User: The target is UPF0147 protein MsAm2_02490 from Methanosarcinaceae archaeon Am2.

Target sequence: MATDEYNETIAQCVMELDMIANDTSVPRNIRRSVTEIISILQNDNQELFLRATSGLSILSDVSSDPNLPMHTGTLIWSILGKLETIPPEV

Starting minibinder: MSELEKKIEEFKNKLAPEEYELAMKNAKKLTPEEQKKLLEKVKELVERRKNGENYEDLRKEAMEWAKSQGSPNGPIMFLIRAVLIRAAQ

The two are predicted to dock like this:
């Protein structure tokens, strides 16, 4: 079903964000923001589109942090691309 | 109330209460110049959708435009998705 596809996309994003959250080379403020994004994406009380849009907004601000390591920035842009594909219900 | 906020108010009944509150919060983070540019882009994209342009093409263009608006651009990214994508459906 299409909903299962988008749930898998969210799960993939969460896995990638979790890697960032546990990467001690990433500044603490960024790891905290990423942890917040994970919580938002896993909030089963909200539709996937709102979760993705809220998470994408915070992640986009993270991507502009001047202390962001380059390898993390590349991963963040990939995650942003995935979140962008989540459509609103009906 | 800014013009952008008035536009968000027009879509209030199409947004979940939580979406509406987040949209207003994000709008307040923008400078007046950013609000004006976003409002003009939203008006353009909504009109193009009404004229039959493909939803996915408009969504991709909107996201690329938002990314080009400098840093930080999180509030612009939220607003373009919440207002355009909801309204254009």
């Amino acid at each position: 079903m299409a909903t299962d596809e988008y749930n898998e996309t969210i799960a993939q994003c969460v896995m990638e964000l979790d890697m960032i959250a546990n990467d001690t080379s990433v500044p603490r403020n960024i790891r905290r923001s990423v942890t917040e994004i994970i919580s938002i994406l896993q909030n089963d009380n909200q539709e996937l589109f709102l979760r993705a849009t809220s998470g994408l907004s915070i992640l986009s601000d993270v991507s502009s942090d001047p202390n962001l390591p380059m390898h993390t920035g590349t991963l963040i842009w990939s995650i942003l691309g995935k979140l962008e594909t989540i459509p609103p219900e009906v | 109330m800014s013009e952008l906020e008035k536009k968000i108010e027009e879509f209030k009944n199409k947004l979940a209460p939580e979406e509406y509150e987040l949209a207003m919060k994000n709008a307040k983070k923008l400078t007046p110049e950013e609000q004006k540019k976003l409002l003009e882009k939203v008006k353009e994209l909504v009109e193009r959708r009404k004229n039959g342009e493909n939803y996915e093409d408009l969504r991709k263009e909107a996201m690329e435009w938002a990314k080009s608006q400098g840093s930080p651009n999180g509030p612009i990214m939220f607003l373009i998705r919440a207002v355009l994508i909801r309204a254009a459906q």

Advisor: All structures and binding effects described here come from computational prediction, not laboratory measurement.

User: The first step changes binder Ile85, which rests against target Phe49 and Pro88, to Ala. Is this a weaker or stronger partner?

Advisor: Much stronger, the prediction suggests, so it becomes the template for further substitutions. Ala85 keeps both contacts, and binder Tyr55 now reaches target Pro88. The smaller side chain probably lets the helix settle closer.

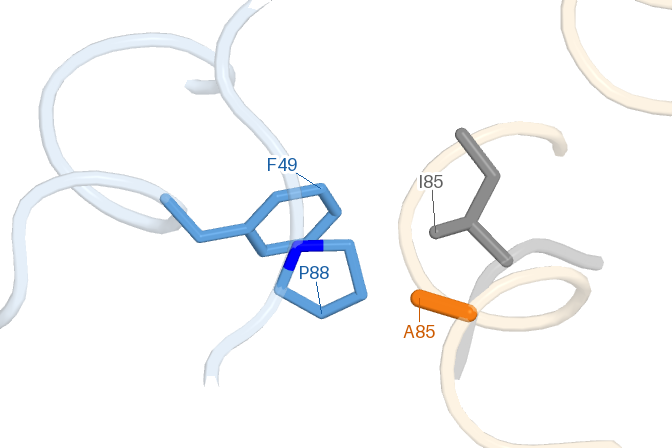
Ile85 to Ala, with the old side chain gray, the new one orange, and target Phe49 and Pro88 blue. Throughout, dashed lines are the polar contacts of just the one model drawn; the text follows the consensus of the predictions, so the two can differ.

User: Binder Tyr55 touches target Pro88, while binder Phe78 covers target Leu50, Thr53, Ser54 and Ser57. Would Tyr55 to Phe with Phe78 to Met hold more firmly?

Advisor: No, far less firmly in the model, so the template stays. No reliable binding arrangement emerges. Losing either the tyrosine hydroxyl or the broad ring at 78 could be responsible.

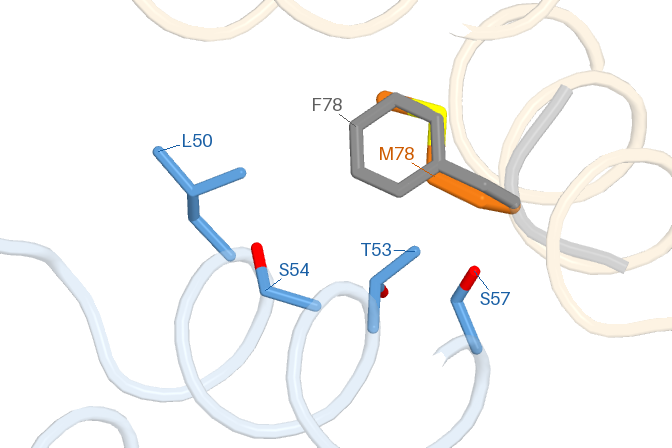
Phe78 to Met, overlaid on the earlier pose, beside target Leu50, Thr53, Ser54 and Ser57.

User: Binder Glu19 touches target Leu50 near the like-charged Glu47, and binder Asn26 grazes target Ser57. Does Glu19 to Leu with Asn26 to Tyr disrupt association?

Advisor: Yes, predicted association is severely disrupted, and neither is kept. The binder cannot be placed with confidence. Any relief of charge repulsion seems outweighed, perhaps by tyrosine's bulk or the loss of a polar surface residue.

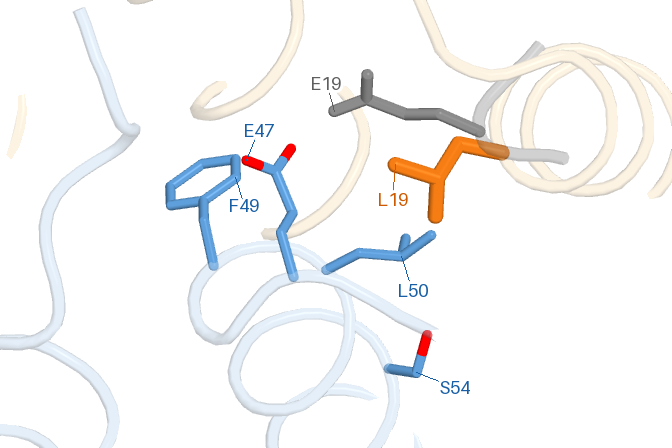
Glu19 to Leu, overlaid on the earlier pose, near target Glu47 and Leu50.

User: Binder Glu18 brushes target Gln46 and Leu50. Is Glu18 to Gln, with Phe78 to Leu over the target's Leu50 to Ser57 patch, worse than the template?

Advisor: Yes, it is predicted to bind far worse and is dropped. The complex has no dependable geometry. Both variants replacing Phe78 fare badly, which suggests the ring matters, though neither isolates it.

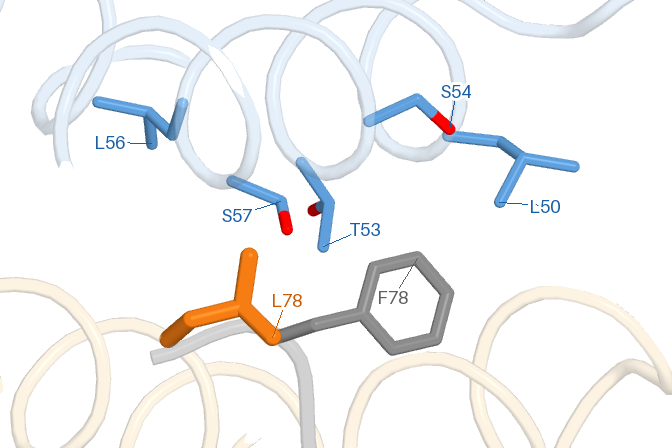
Phe78 to Leu beside target Leu50, Thr53, Ser54, Leu56 and Ser57.

User: Binder Leu15 has no steady target contact, and Met77 just reaches target Ser60. How does Leu15 to Phe with Met77 to Arg compare in affinity?

Advisor: It outperforms the template in predicted affinity, and both substitutions carry forward. Arg77 lies against target Leu56 and Ser60, hydrogen-bonds to Ser60 and forms a salt bridge with Glu84. Phe15 stays off the interface but could act within the binder, so neither earns sole credit.

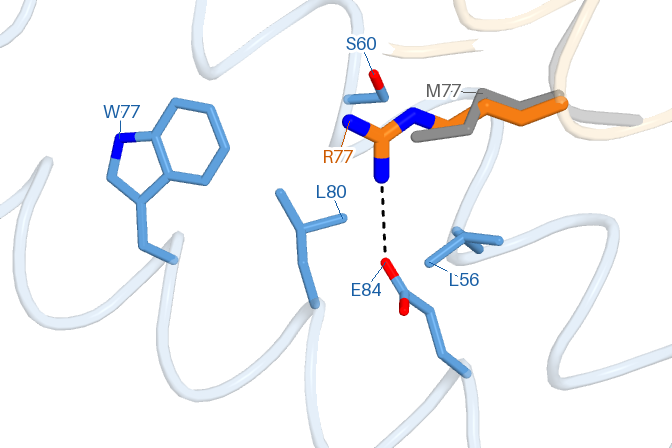
Met77 to Arg among target Leu56, Ser60, Trp77 and Glu84.

User: Binder Arg81 leans on target Phe49, Thr53 and Glu84, hydrogen-bonding to Thr53 and the backbone of Glu84 and Ile86. Is Arg81 to Val, with Phe78 to Tyr on the neighbouring patch, weaker or stronger?

Advisor: Far weaker, by prediction, and the template stands. No convincing complex forms. Valine cannot supply arginine's reach or hydrogen bonds, and the added hydroxyl at 78 may also fit poorly.

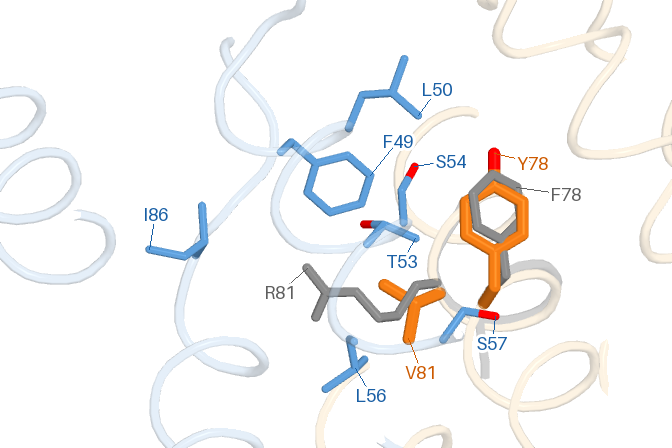
Arg81 to Val and Phe78 to Tyr, overlaid on the earlier pose, near target Phe49, Thr53, Ser57 and Ile86.

User: Binder Asn73 hydrogen-bonds to target Ser60, and binder Pro75 skims target Ser57 and Asp61. Would Asn73 to Gln with Pro75 to Asn grip more firmly?

Advisor: No, the modelled grip is much looser, and both are discarded. Gln73 meets target Trp77 instead, while Asn75 grazes Ser60 and Asp61. Binder Leu22, Asn26 and Lys29 gain contacts, but Pro72 leaves target Asp61, and Gly74 loses its backbone hydrogen bonds to target Ser57 and Asp61. The original pair probably shapes the turn that presents this backbone.

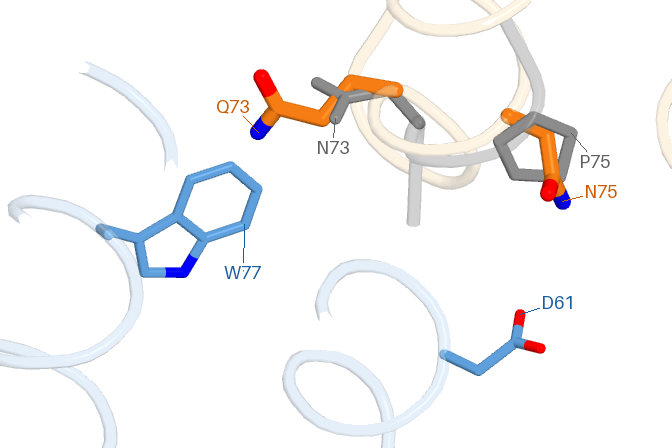
Asn73 to Gln and Pro75 to Asn near target Asp61 and Trp77, with the old binder overlaid on the new pose.

User: Binder Arg77 engages target Leu56, Ser60 and Glu84, and binder Ala85 meets target Phe49 and Pro88. Does Arg77 to His with Ala85 to Leu disrupt association?

Advisor: Yes, heavily in the prediction, so the template is unchanged. His77 touches Leu56 and Ser60 without the hydrogen bond or salt bridge, and Leu85 loses Pro88. New contacts from binder Ser71 and Gln89 do not compensate. Bulk at 85 is a plausible culprit, since alanine also beats isoleucine there.

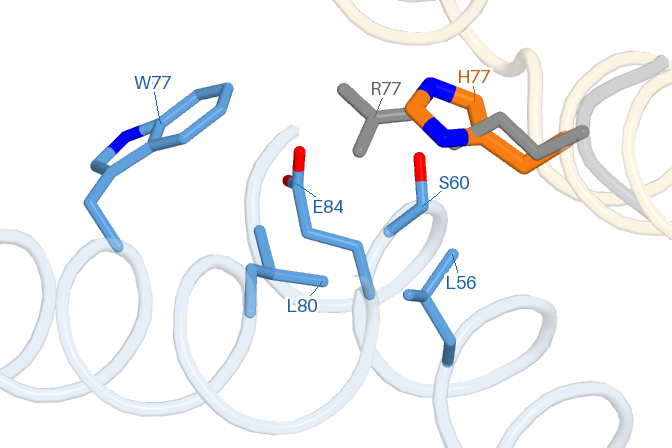
Arg77 to His among target Leu56, Ser60 and Glu84.

User: Is Arg77 to Met alone, removing the binder's salt bridge to target Glu84, worse than the template?

Advisor: No, computed binding is about equivalent, and Arg77 stays. Methionine still rests on target Leu56 and Ser60, so a long side chain may suffice without the charge. This hints that Phe15 contributes to the earlier gain.

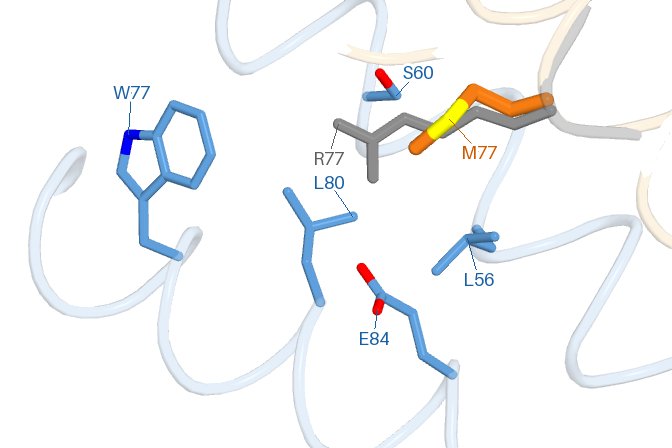
Arg77 to Met among target Leu56, Ser60 and Glu84.

User: Binder Arg59 and Arg81 both touch target Glu84 and hydrogen-bond to its backbone. How does Arg59 to Tyr with Arg81 to Met compare?

Advisor: Its predicted affinity falls far short, and it is set aside. No trustworthy placement is found. The exposed carbonyls at the end of the target's helix probably favor arginine's hydrogen-bond donors, though the two losses cannot be separated.

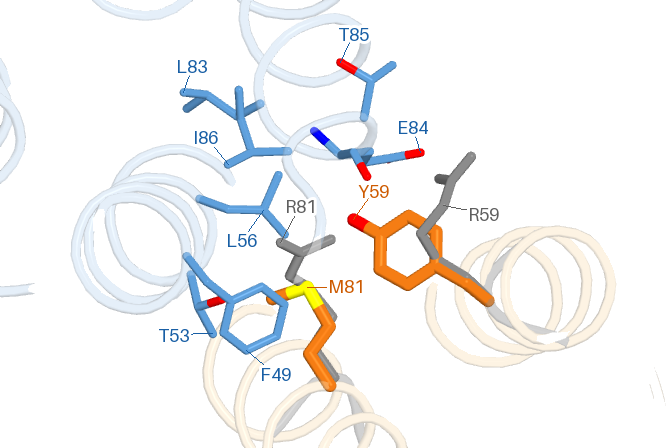
Arg81 to Met and Arg59 to Tyr, overlaid on the earlier pose, near target Thr53, Glu84 and Ile86.

User: Binder Asn26 only grazes target Ser57, and binder Val83 makes no lasting target contact. Is Asn26 to His with Val83 to Leu a weaker or stronger partner?

Advisor: Stronger, it appears from the model, and this becomes the template. His26 hydrogen-bonds to Ser57, binder Leu22 meets target Leu50, and binder Gln89 bonds to the backbone of target Glu89. Histidine's longer reach may help, as may internal packing by Leu83, which stays off the target.

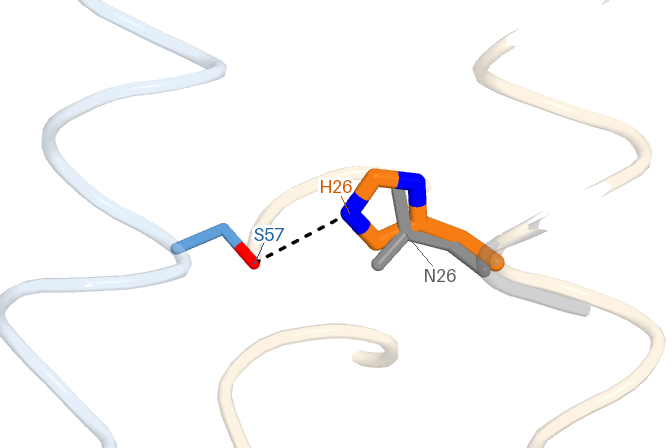
Asn26 to His beside target Ser57.

User: Binder Met63 rests on target Glu84, which binder Lys67 lightly touches. Would Met63 to Leu with Lys67 to Gly hold more firmly?

Advisor: No, it is expected to hold far less firmly, and is not kept. Leu63 still meets Glu84, but Gly67 does not. Binder His26 loses its bond to target Ser57, and Arg81 its bond to the backbone of target Leu83. Flexible glycine may destabilize its helix.

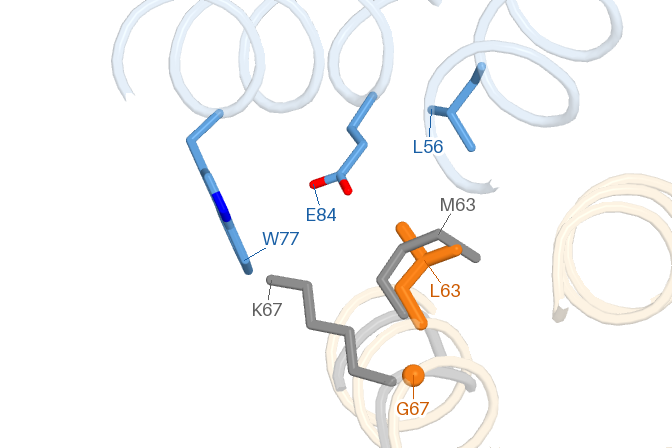
Met63 to Leu and Lys67 to Gly near target Leu56, Trp77 and Glu84.

User: Binder Phe78 still spans target Leu50 to Ser57, and binder Ala82 skims target Phe49. Does Phe78 to Ile with Ala82 to Ile disrupt association?

Advisor: No, predicted association is essentially unaffected, and the template remains. Ile78 touches target Leu56 and Ser57, Ile82 takes Thr53, and binder Glu18 and Leu22 cover the rest of the ring's former patch. That shared coverage may offset losing the ring, along with contacts from binder Arg59 and Pro72.

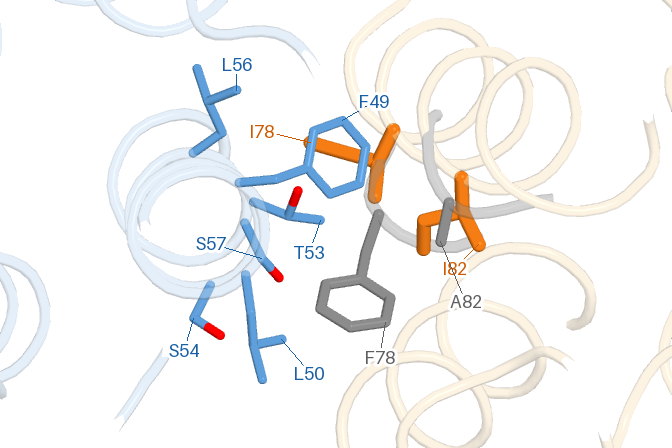
Phe78 to Ile and Ala82 to Ile near target Phe49, Thr53, Leu56 and Ser57.

User: Binder Lys7 has no regular contact with the target. Is Lys7 to Tyr worse?

Advisor: No, it is roughly equivalent in modelled binding, and is not adopted. Tyr7 also lies away from the target, which probably explains this. Binder Arg81 gains target Leu56, while binder Leu22, His26 and Gln89 lose contacts, so those may be dispensable.

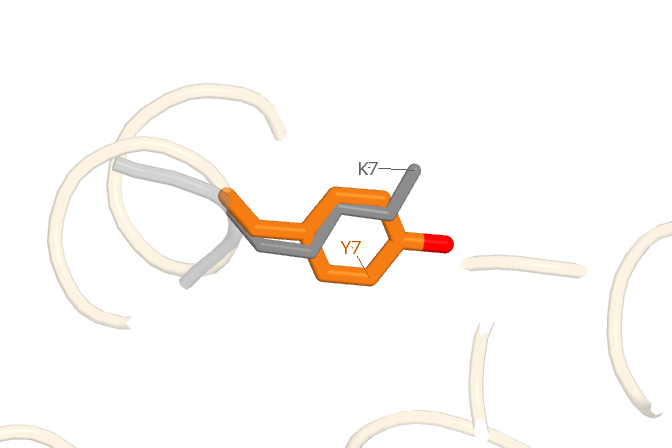
Lys7 to Tyr, with no target residue close enough to draw.

User: Binder Leu38 is off the interface, and Met63 touches target Glu84. How does Leu38 to Ala with Met63 to Leu compare?

Advisor: It closely matches the template's predicted affinity without replacing it. Ala38 stays off the target, and Leu63 only brushes Glu84. Contacts shift, with binder Lys25 gaining a salt bridge to target Asp61 and binder Arg59 losing its bond to Glu84. Leu63 seems tolerable, which points to Gly67 in the earlier loss.

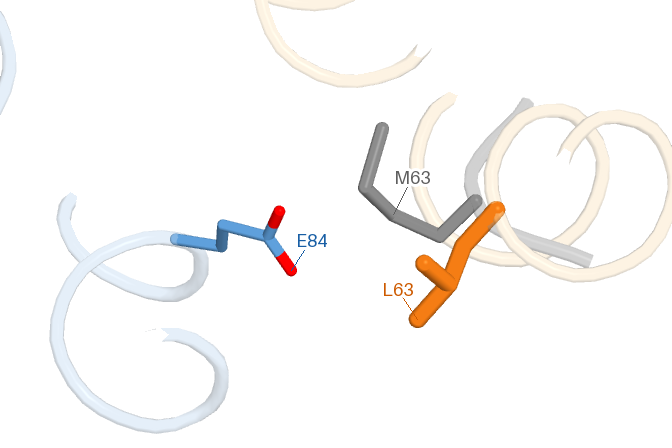
Met63 to Leu beside target Glu84, with the old binder overlaid on the new pose.

User: Binder Asn13 has no steady target contact. Is Asn13 to Gly, with Phe78 to Ile over the target's Leu50 to Ser57 patch, weaker or stronger?

Advisor: Weaker, according to the prediction, so the template holds. Ile78 touches only target Leu56, while the surrounding contacts shift as in the other Ile78 variant. The absence of Ile82 may leave the patch underfilled, or Gly13 may loosen its helix.

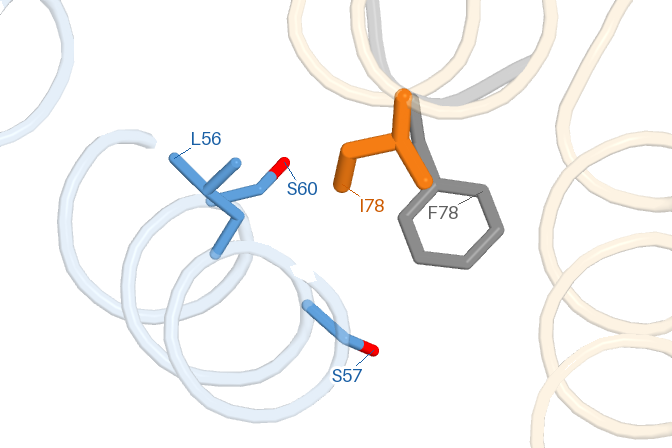
Phe78 to Ile near target Leu56, Ser57 and Ser60, with the old binder overlaid on the new pose.

User: Which design is best overall, and what does this target want?

Advisor: The best carries Leu15 to Phe, Asn26 to His, Met77 to Arg, Val83 to Leu and Ile85 to Ala. It is predicted to bind far better than the start, with a confidently modelled interface.

Final sequence: MSELEKKIEEFKNKFAPEEYELAMKHAKKLTPEEQKKLLEKVKELVERRKNGENYEDLRKEAMEWAKSQGSPNGPIRFLIRALLARAAQ

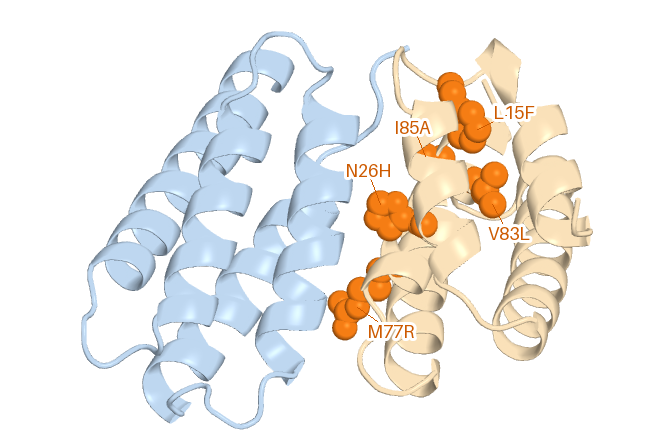
The final complex, with the target pale blue, the binder pale orange and the changed side chains as orange spheres.

The predictions favor an interface built around one binder helix. Phe78 covers target Leu50, Thr53, Ser54 and Ser57, Arg81 donates hydrogen bonds to Thr53 and the backbone around Glu84, and a small Ala85 fits against target Phe49 and Pro88. That alanine is the only gain traced to a single substitution. Binder position 77 accepts a long side chain, arginine or methionine. The models also favor His26 paired with binder Leu83, and an intact Pro72 to Pro75 turn facing target Ser57, Ser60 and Asp61.

They disfavor bulk at 85 and, on evidence from paired substitutions, removing Arg81, altering the turn, putting glycine at 67, or combining Leu19 with Tyr26. Replacing Phe78 preserves predicted binding only when isoleucine there comes with isoleucine at 82, suggesting that this patch needs to stay well covered.